How does an antibody hold a surface that is greasy in one spot and charged in the next? That is the problem posed by this face of copper resistance protein CopC from Enterobacteriaceae. Its strands and loops present oily side chains such as L7, I11, L24 and F95. Close by lie positive charges (R5, K12, K57, K98) and negative ones (D58, D85). A binder has to match each patch with suitable chemistry.

Target, CopC: MLILRQLSPPIKLNLQSPPKQLALSFTESLEPSFSKAELKNADGHIIPAGKPALVPKDKATLIVPVSTTFDKGQYEVDWTALSVDGHKTQGKYTFIVK

What does the starting antibody bring? It is an Fv, with a heavy chain (HC) and a light chain (LC), each numbered sequentially from its first residue.

Starting antibody, HC then LC: VH: QVQLQESGPGLVKPSETLSLTCTVSGGSVSNGLYDWGWIRQPPGKGLEWIGSINYRGRTYYNPSLKSRVTISVDTSKNQFSLKMNSMTAADTAVYYCARAQVPGIFIVGGGLPELFDYWGQGTLVTVSS VL: QSALTQPPSVSGAPGQRVAISCTGSSANIGAGNAVHWYQQLPRTAPKLLIYGNDERPSGVPDRFSGSQSGTSASLVITGLQPEDEADYFCQSADVSLDSAVFGTGTKVTVL

Predicted structure:
């Protein structure tokens, strides 16, 4: 089953400085053309991000470049993933910048 | 209920290679939710991460040990293993195997943020002539 | 440089509150990496006590709590019990070492 790897309850990220990239780790290898993630601030505004790519030696990890300064607040990652076996899932992940 | 059990020799001569195996029961080393790690603790001292391996065979090693360490997985036996070359008296420690979790979202270049939710009992390895 | 710094020991009477600091740097806790805590009872393997700075696994009493601020983390034990006498280790990830790092360990003594 294609799912985002996470604890229950999931760890919330507490960013101390702007990240250059976010990594999304999944349980299956992904199709890069159809796997994506979108970052939104608390107001629902889309934060500009670079083109997603897979880690060359870890095709279950999606890398999302981020080039913006983060204000304090809550952020949401809306992701869509397609596995090489044709499994498609989507989800949301929330994190806080303090 | 996952259980982990270390096995291997308790005594290793200086300059020789340590070989330990961790047998996993109640779970699978092929489960994509988990990584598998080795941690050691010299007597009366703290914990030192040695390295970890994921279900696809990608390894992560403590840089201070990397030149001497190999971690591998054998899915047919539901085991993962540690080899450490060129053992010295400073390598005398209790060696633990452990199951690791990795957060689904993390910062790239921030190190691997593993946590170890289940541990074996540990096995004492003494390096002595 | 490769370890998170903890006090070697802390002590308290039963029922009291003790706090254990875990001091890191901008390369680990200060980079936003979560802090995990382990309890090691005498002659046993470590057991996960707190993960993700402040989450308790099932079976861990609510008198254990964790927090993180800046480059440091803290484990607090309230209502100290004799069975809490153990070694406690923090753990995080370090960007400069590209590895997991443990704290130096704290022995909690119940008076």

HC CDR-H3 supplies most of the contacts. I105 packs on target L4, L24 and Y93, while G104 and F106 form backbone-to-backbone hydrogen bonds with the target. In CDR-H1, D35 forms a salt bridge with target R5; in CDR-H2, R56 forms one with target D58. LC Y51 packs on target L7 and hydrogen-bonds to the backbone of S8 and P9.

Every structure and outcome here is computed; nothing has been tested at the bench. Each round is judged against the parent sequence, meaning the best design so far.

What happens if a charge replaces an oily residue in CDR-H1, with HC L33->D? L33 packs on target I3 and T27, and its backbone hydrogen-bonds to R5.

Prediction: D33 is a poorer predicted binder, so the parent sequence stays. The model settles on no reliable placement, so new contacts cannot be read. A likely reason is that a charged side chain suits the oily neighbor I3 badly.

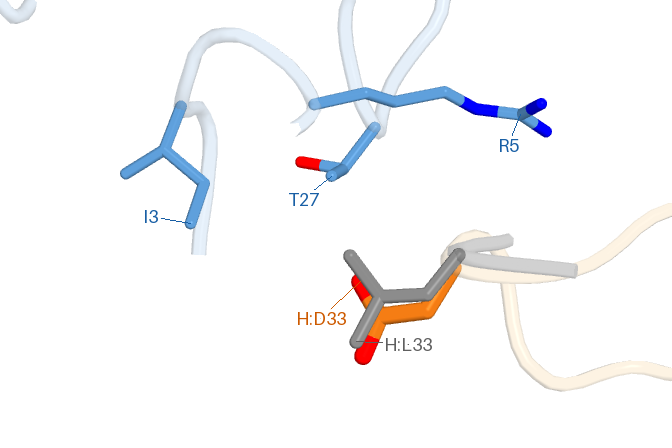
HC L33->D with target residues I3, R5 and T27; the old side chain is gray, the new one orange and the target blue. Here and below, any dashes link polar atoms that lie close in one sampled model; the description keeps to bonds found in a majority of the models.

Does a larger aromatic ring change anything next door, with HC Y34->W? Y34, also in CDR-H1, only grazes target R5.

Prediction: W34 is about as good a predicted binder as the parent sequence, which is kept. The new ring also just grazes R5. One aromatic side chain has replaced another, which may be why so little changes.

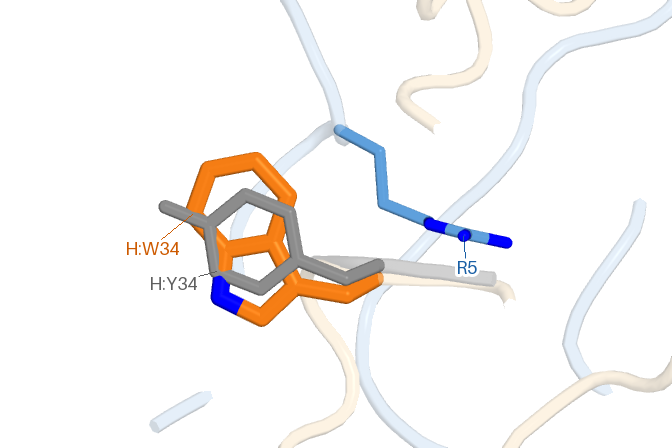
HC Y34->W beside target residue R5.

What if that tyrosine becomes histidine while a CDR-H3 residue grows, with HC Y34->H and HC V102->Y together? Y34 grazes target R5, and V102 packs on it.

Prediction: the pair makes a poorer predicted binder and is dropped. No dependable pose emerges, so neither new side chain can be assigned contacts. The two replacements arrive together, and this round cannot say which one does the harm.

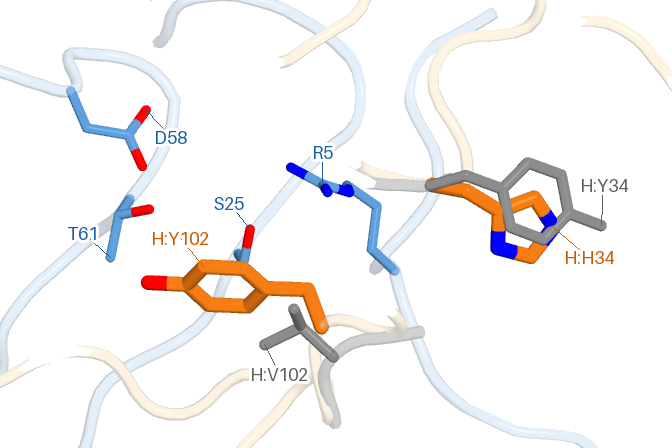
HC V102->Y and HC Y34->H, with target residues R5, S25, D58 and T61.

Can the light chain gain from a small polar side chain in CDR-L2, with LC G52->S? G52 makes only slight contact with target I11.

Prediction: S52 is level with the parent sequence as a predicted binder, so the parent stays. S52 now packs on I11, HC I105 reaches V77, and LC D54 forms a salt bridge with K12. Those added contacts bring no predicted gain, and the contacts do not show why.

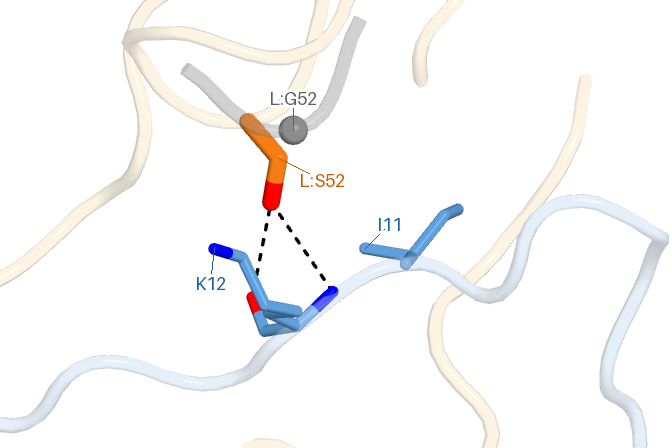
LC G52->S near target residues I11 and K12.

How does the interface respond to HC Q101->V in CDR-H3 combined with LC I29->H in CDR-L1? Q101 packs on target L7, whereas LC I29 has no lasting contact with the target.

Prediction: a poorer predicted binder results, and both replacements are set aside. The modelled position is too uncertain to give trustworthy new contacts. With two changes at once, the cause stays open.

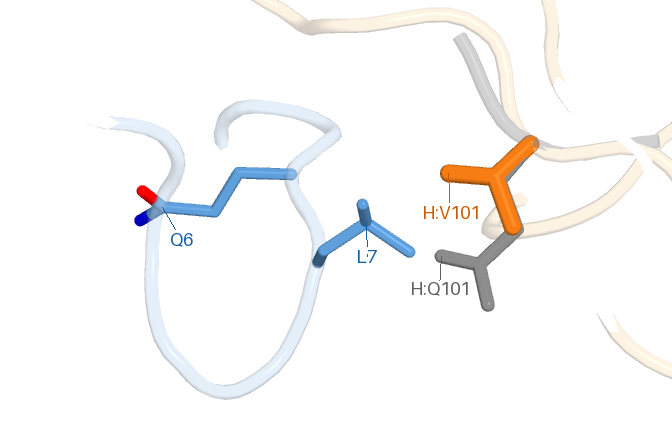
HC Q101->V, with target residues Q6 and L7.

Is there room for a bulkier, oily side chain at the edge of CDR-L1, with LC G30->V? G30 just grazes target Q16.

Prediction: V30 is neither a better nor a poorer predicted binder, and the parent sequence carries on. The slight contact with Q16 disappears. It was probably too small to matter much.

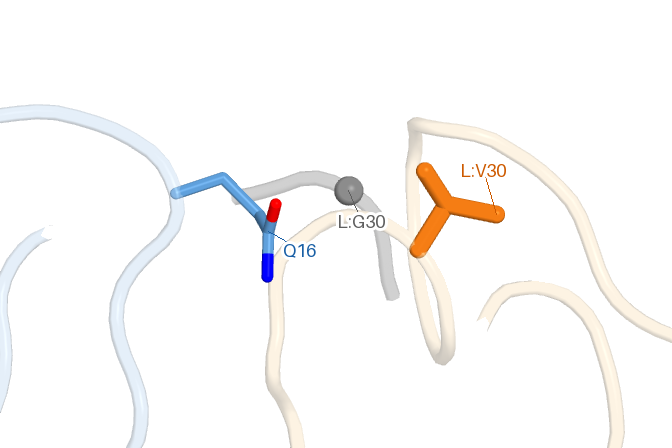
LC G30->V near target residue Q16.

Can residues that never touch the target matter? This round pairs HC L112->P in CDR-H3 with LC A31->H in CDR-L1; neither original residue makes a steady target contact.

Prediction: the pair is a far better predicted binder and becomes the new parent sequence. P112 and LC H31 still do not touch the target, but contacts shift elsewhere. HC I105 now packs on V77 and F95 while leaving L4, and HC R58 hydrogen-bonds to the backbone of K57. The L33 backbone bond to R5 and the L115 contact with L7 are lost. An indirect effect on the binder's shape is possible, but the contacts do not establish it, and credit cannot be divided between the two.

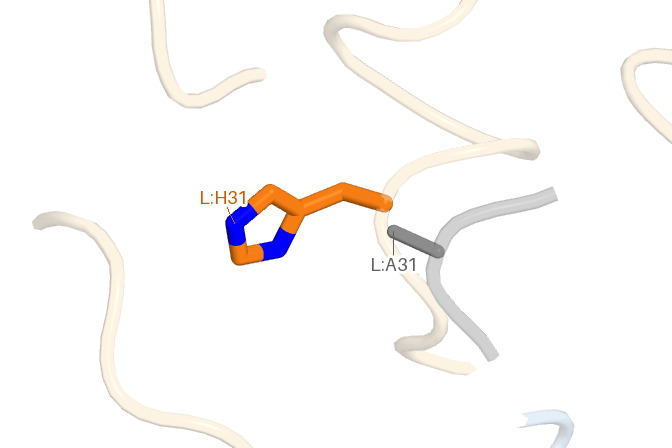
LC A31->H, with no target residue close enough to be drawn.

With P112 and LC H31 in place, what do HC G32->A and LC Y51->L do together? The G32 backbone hydrogen-bonds to target R5. LC Y51 packs on L7 and I11, and its side chain hydrogen-bonds to the backbone of S8 and P9.

Prediction: this is a poorer predicted binder, so the parent sequence holds. A32 keeps the backbone bond and adds packing on T27. L51 packs on L7 and P9 but loses both hydrogen bonds, since leucine has no polar group in its side chain. That loss may contribute, though the round does not separate the two replacements.

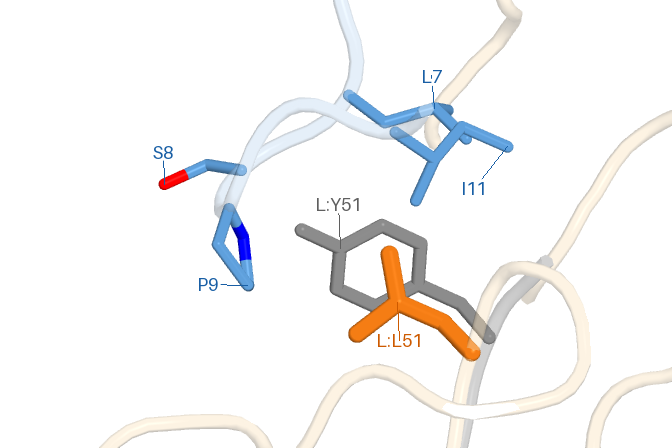
LC Y51->L with target residues L7, S8, P9 and I11.

What does a much larger side chain do at the same CDR-H1 glycine, with HC G32->L alone? G32 contributes its backbone hydrogen bond to target R5.

Prediction: L32 is a poorer predicted binder and is not carried forward. It retains the bond to R5 and packs on T27, yet L33 loses its own packing on T27, Y60 its hydrogen bond to D58, and I105 its contact with V77. The added bulk probably disturbs neighboring contacts more than it helps.

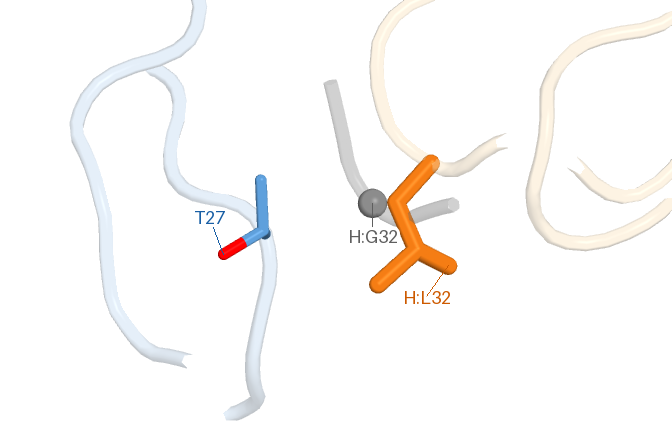
HC G32->L beside target residue T27.

Does CDR-H3 need an aromatic ring at its center, or will a branched oily residue serve? The replacement is HC F106->I. F106 packs on target A23 and shares a backbone-to-backbone hydrogen bond with it.

Prediction: I106 is a far poorer predicted binder, and F106 stays. The backbone bond survives, but the packing on A23 goes, as do the I105 contact with F95 and the hydrogen bonds from R58 and Y60. Isoleucine's smaller, non-aromatic side chain likely fills this place less well.

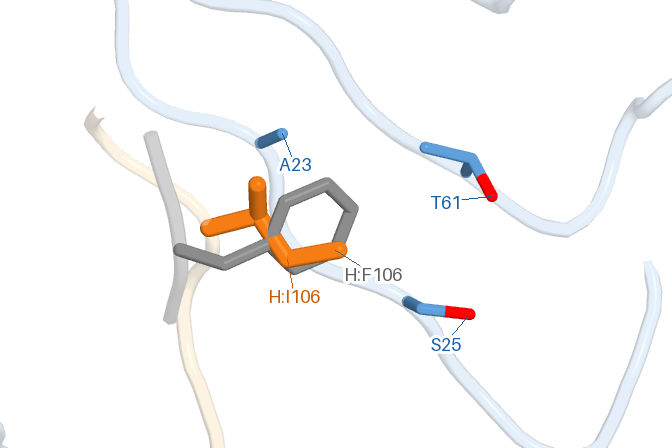
HC F106->I with target residues A23, S25 and T61.

Can a neutral side chain stand in for an arginine while CDR-H3 gains a ring? HC R58->M is paired with HC Q101->Y. R58 packs on target K57 and D58 and hydrogen-bonds to the K57 backbone; Q101 packs on L7.

Prediction: a poorer predicted binder, so the parent sequence is unchanged. M58 still packs on K57 and D58 but makes no hydrogen bond. Y101 adds Q6 to its packing and hydrogen-bonds to that residue's backbone. Methionine's lack of charge beside acidic D58 may count against it, but the pair leaves this unproven.

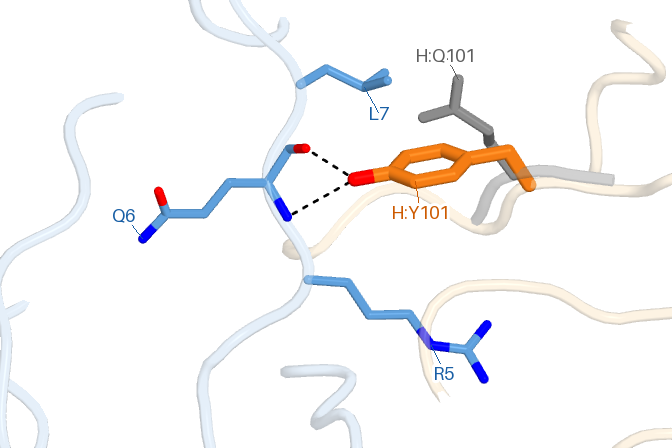
HC Q101->Y with target residues R5, Q6 and L7.

What if a polar CDR-H2 residue becomes a large aromatic one, with HC N54->F? N54 has no steady contact with the target.

Prediction: F54 is a better predicted binder and joins P112 and LC H31 in the parent sequence. It packs on R5 and T27. R56 now forms a salt bridge with D85, and Y60 packs on D58, although R58 gives up its K57 contacts and sits near the like charge of R5. The broad ring likely helps by covering surface that asparagine left untouched.

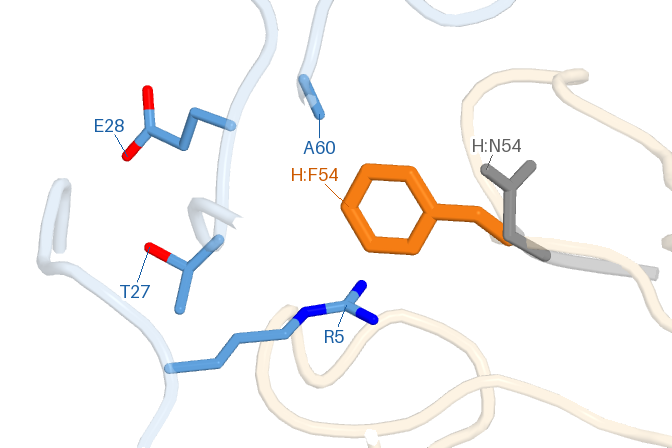
HC N54->F with target residues R5, T27, E28 and A60.

Now that F54 is present, can a flexible, non-aromatic side chain replace the CDR-H1 tyrosine, with HC Y34->M? Y34 still only skims target R5.

Prediction: M34 is a far poorer predicted binder, so Y34 remains. Its own contact is as slight as before; L33 gains packing on R5, and Y60 loses its packing on D58. These small shifts do not explain so large a drop. Losing the aromatic ring is one possible cause, as tryptophan was tolerated here in the earlier parent.

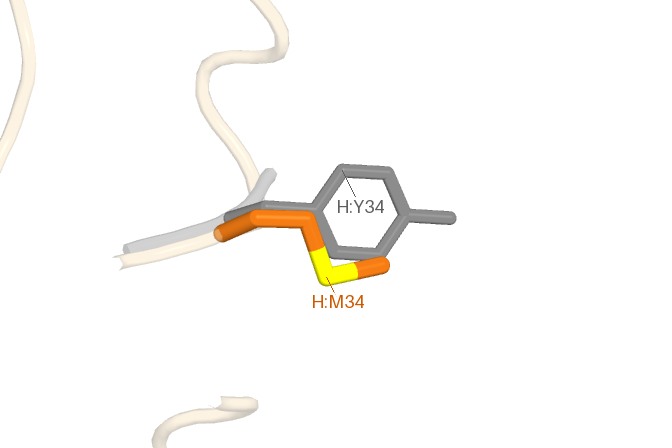
HC Y34->M, with no target residue close enough to be drawn.

How does a polar amide fare in an oily part of CDR-H3, with HC V108->N? V108 packs on target Q21 and A23.

Prediction: N108 is a poorer predicted binder and is left out. It packs on Q21 and I63 instead, while I105 regains L4. A polar side chain is probably a weaker match for these oily neighbors.

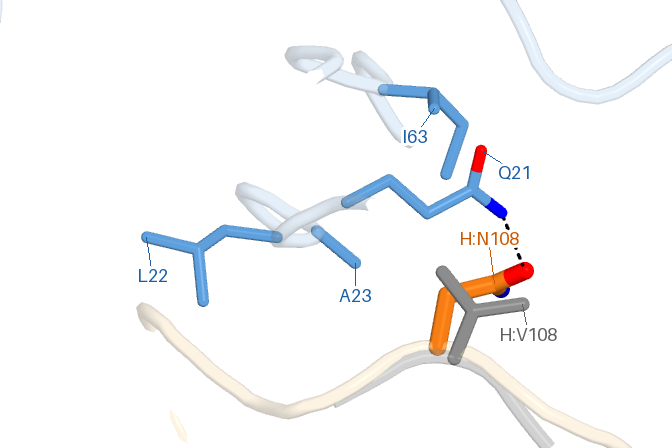
HC V108->N with target residues Q21, L22, A23 and I63.

What if position 54 carries a negative charge instead of a ring, with HC F54->D? F54 packs on target R5 and T27.

Prediction: D54 is a poorer predicted binder, so F54 is retained. The new side chain has no steady target contact, even with positive R5 in the area. R56 switches its salt bridge from D85 back to D58, and Y60 no longer packs there. Losing the ring's packing is the likely cost.

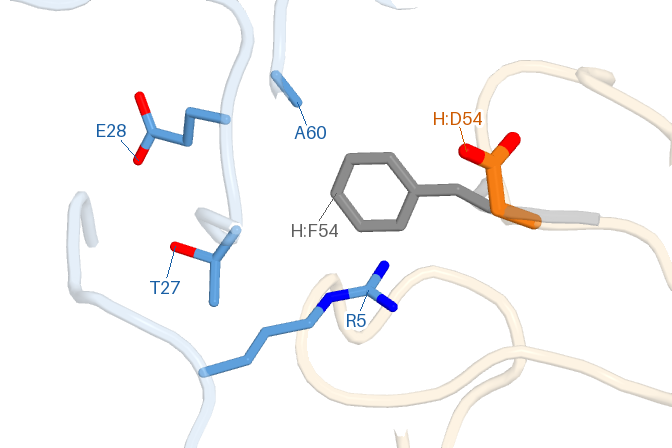
HC F54->D with target residues R5, T27, E28 and A60.

What follows when two CDR-H3 side chains change together, with HC P103->G and HC V108->N? P103 packs on target I11, and V108 on Q21 and A23.

Prediction: the double replacement is a far poorer predicted binder and is rejected. G103 merely skims L7, and N108 has no steady contact. The G104 backbone bonds to R5 and S25 vanish, along with the R56 salt bridge to D85, while F106 turns to L13 and P19. V108->N was unfavorable alone, but P103->G has not yet been isolated.

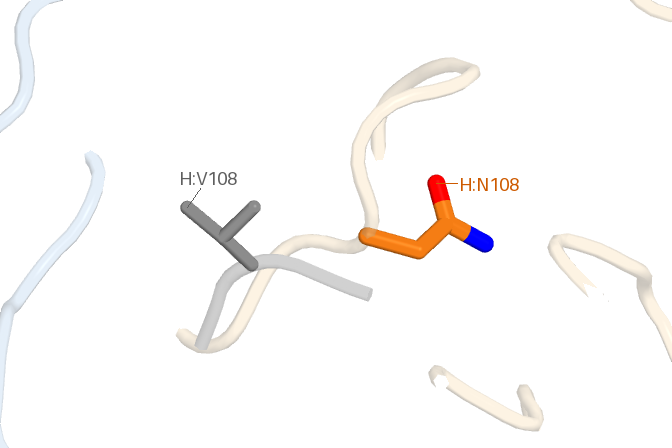
HC V108->N, with the old binder laid onto the new pose and no target residue close enough to be drawn.

Does the same glycine behave differently beside a reshaped oily residue, with HC P103->G and HC I105->L? P103 packs on target I11; I105 packs on L24, Y93 and F95.

Prediction: again a far poorer predicted binder, and the parent sequence stands. G103 barely meets I11. L105 keeps Y93 and F95, trades L24 for L13, and gains a backbone-to-backbone bond with A23. Salt bridges from R56 to D85 and from LC D54 to K98 are lost. The share owed to I105->L cannot be read from this pair.

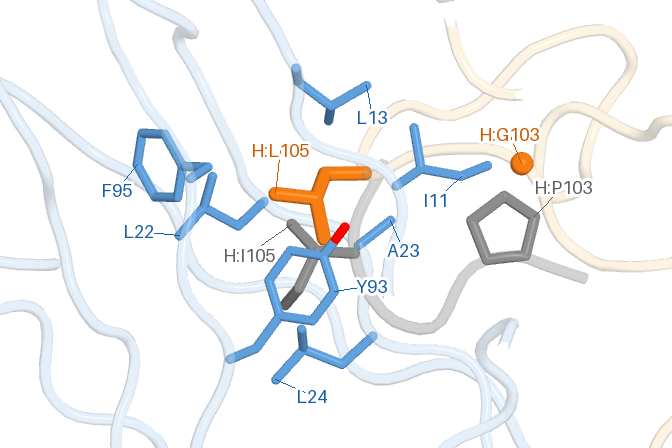
HC I105->L and HC P103->G, with target residues I11, L13, L22, A23, L24, Y93 and F95.

What does HC P103->G do on its own? The proline packs on target I11.

Prediction: G103 is a far poorer predicted binder, so P103 stays. The new residue has no steady target contact, and packing also disappears between L33 and T27, Y60 and D58, and F106 and A23. LC Q68 gains a hydrogen bond to Q16. Glycine has no side chain with which to cover I11, a likely part of the loss. This change alone is enough for a large predicted drop.

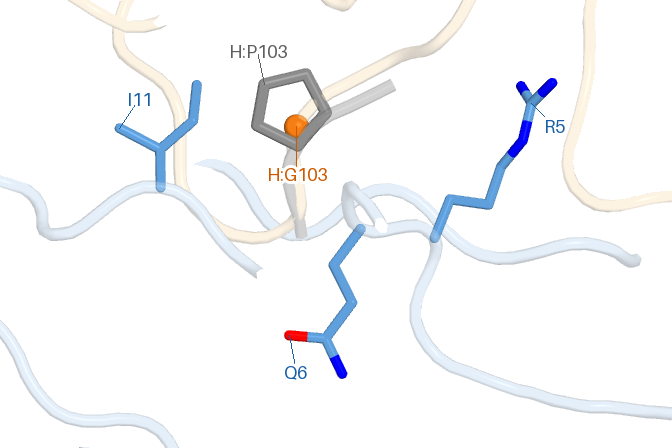
HC P103->G with target residues R5, Q6 and I11.

Which sequence stands at the end? The best design is the parent carrying HC L112->P, LC A31->H and HC N54->F, a far better predicted binder than the starting antibody.

Final antibody, HC then LC: VH: QVQLQESGPGLVKPSETLSLTCTVSGGSVSNGLYDWGWIRQPPGKGLEWIGSIFYRGRTYYNPSLKSRVTISVDTSKNQFSLKMNSMTAADTAVYYCARAQVPGIFIVGGGPPELFDYWGQGTLVTVSS VL: QSALTQPPSVSGAPGQRVAISCTGSSANIGHGNAVHWYQQLPRTAPKLLIYGNDERPSGVPDRFSGSQSGTSASLVITGLQPEDEADYFCQSADVSLDSAVFGTGTKVTVL

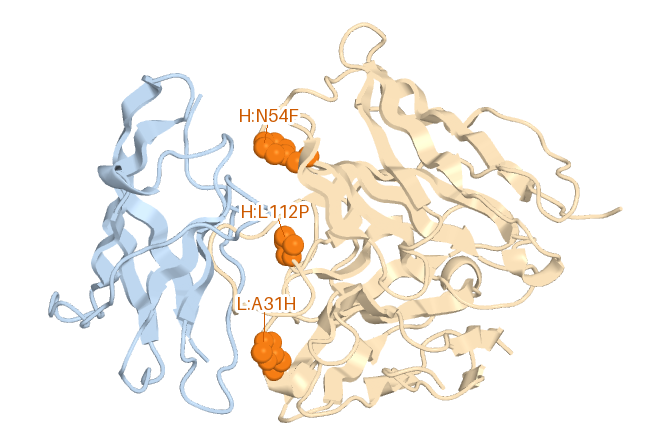
The whole final complex, with the target pale blue, the binder pale orange and the side chains that differ from the start as orange spheres.

What does this target want from a binder? The predictions favor an oily CDR-H3 core: HC P103 against I11, F106 against A23, and V108 against Q21 and A23. Avoid glycine at 103, isoleucine at 106 and asparagine at 108. I105 sits among L24, Y93 and F95, but leucine there was tried only alongside the harmful P103->G.

In CDR-H2, the predictions favor a broad aromatic at HC 54 over R5 and T27, rather than asparagine or aspartate. R56 and R58 suit acidic D85 and D58, though the case against methionine at 58 is clouded by its partner. In CDR-H1, keep L33 oily and G32 small. An aromatic at 34 looks wise: tryptophan holds level and methionine fails, while histidine was tested only with V102->Y.

HC Q101 is best left alone for now, since both replacements there did poorly, each with a partner. On the light chain, Y51 offers packing plus hydrogen bonds, but its loss was tested only with G32->A; positions 30 and 52 look tolerant. Finally, HC P112 and LC H31 are worth keeping together: the pair is favored without touching the target, and which of them matters is unknown.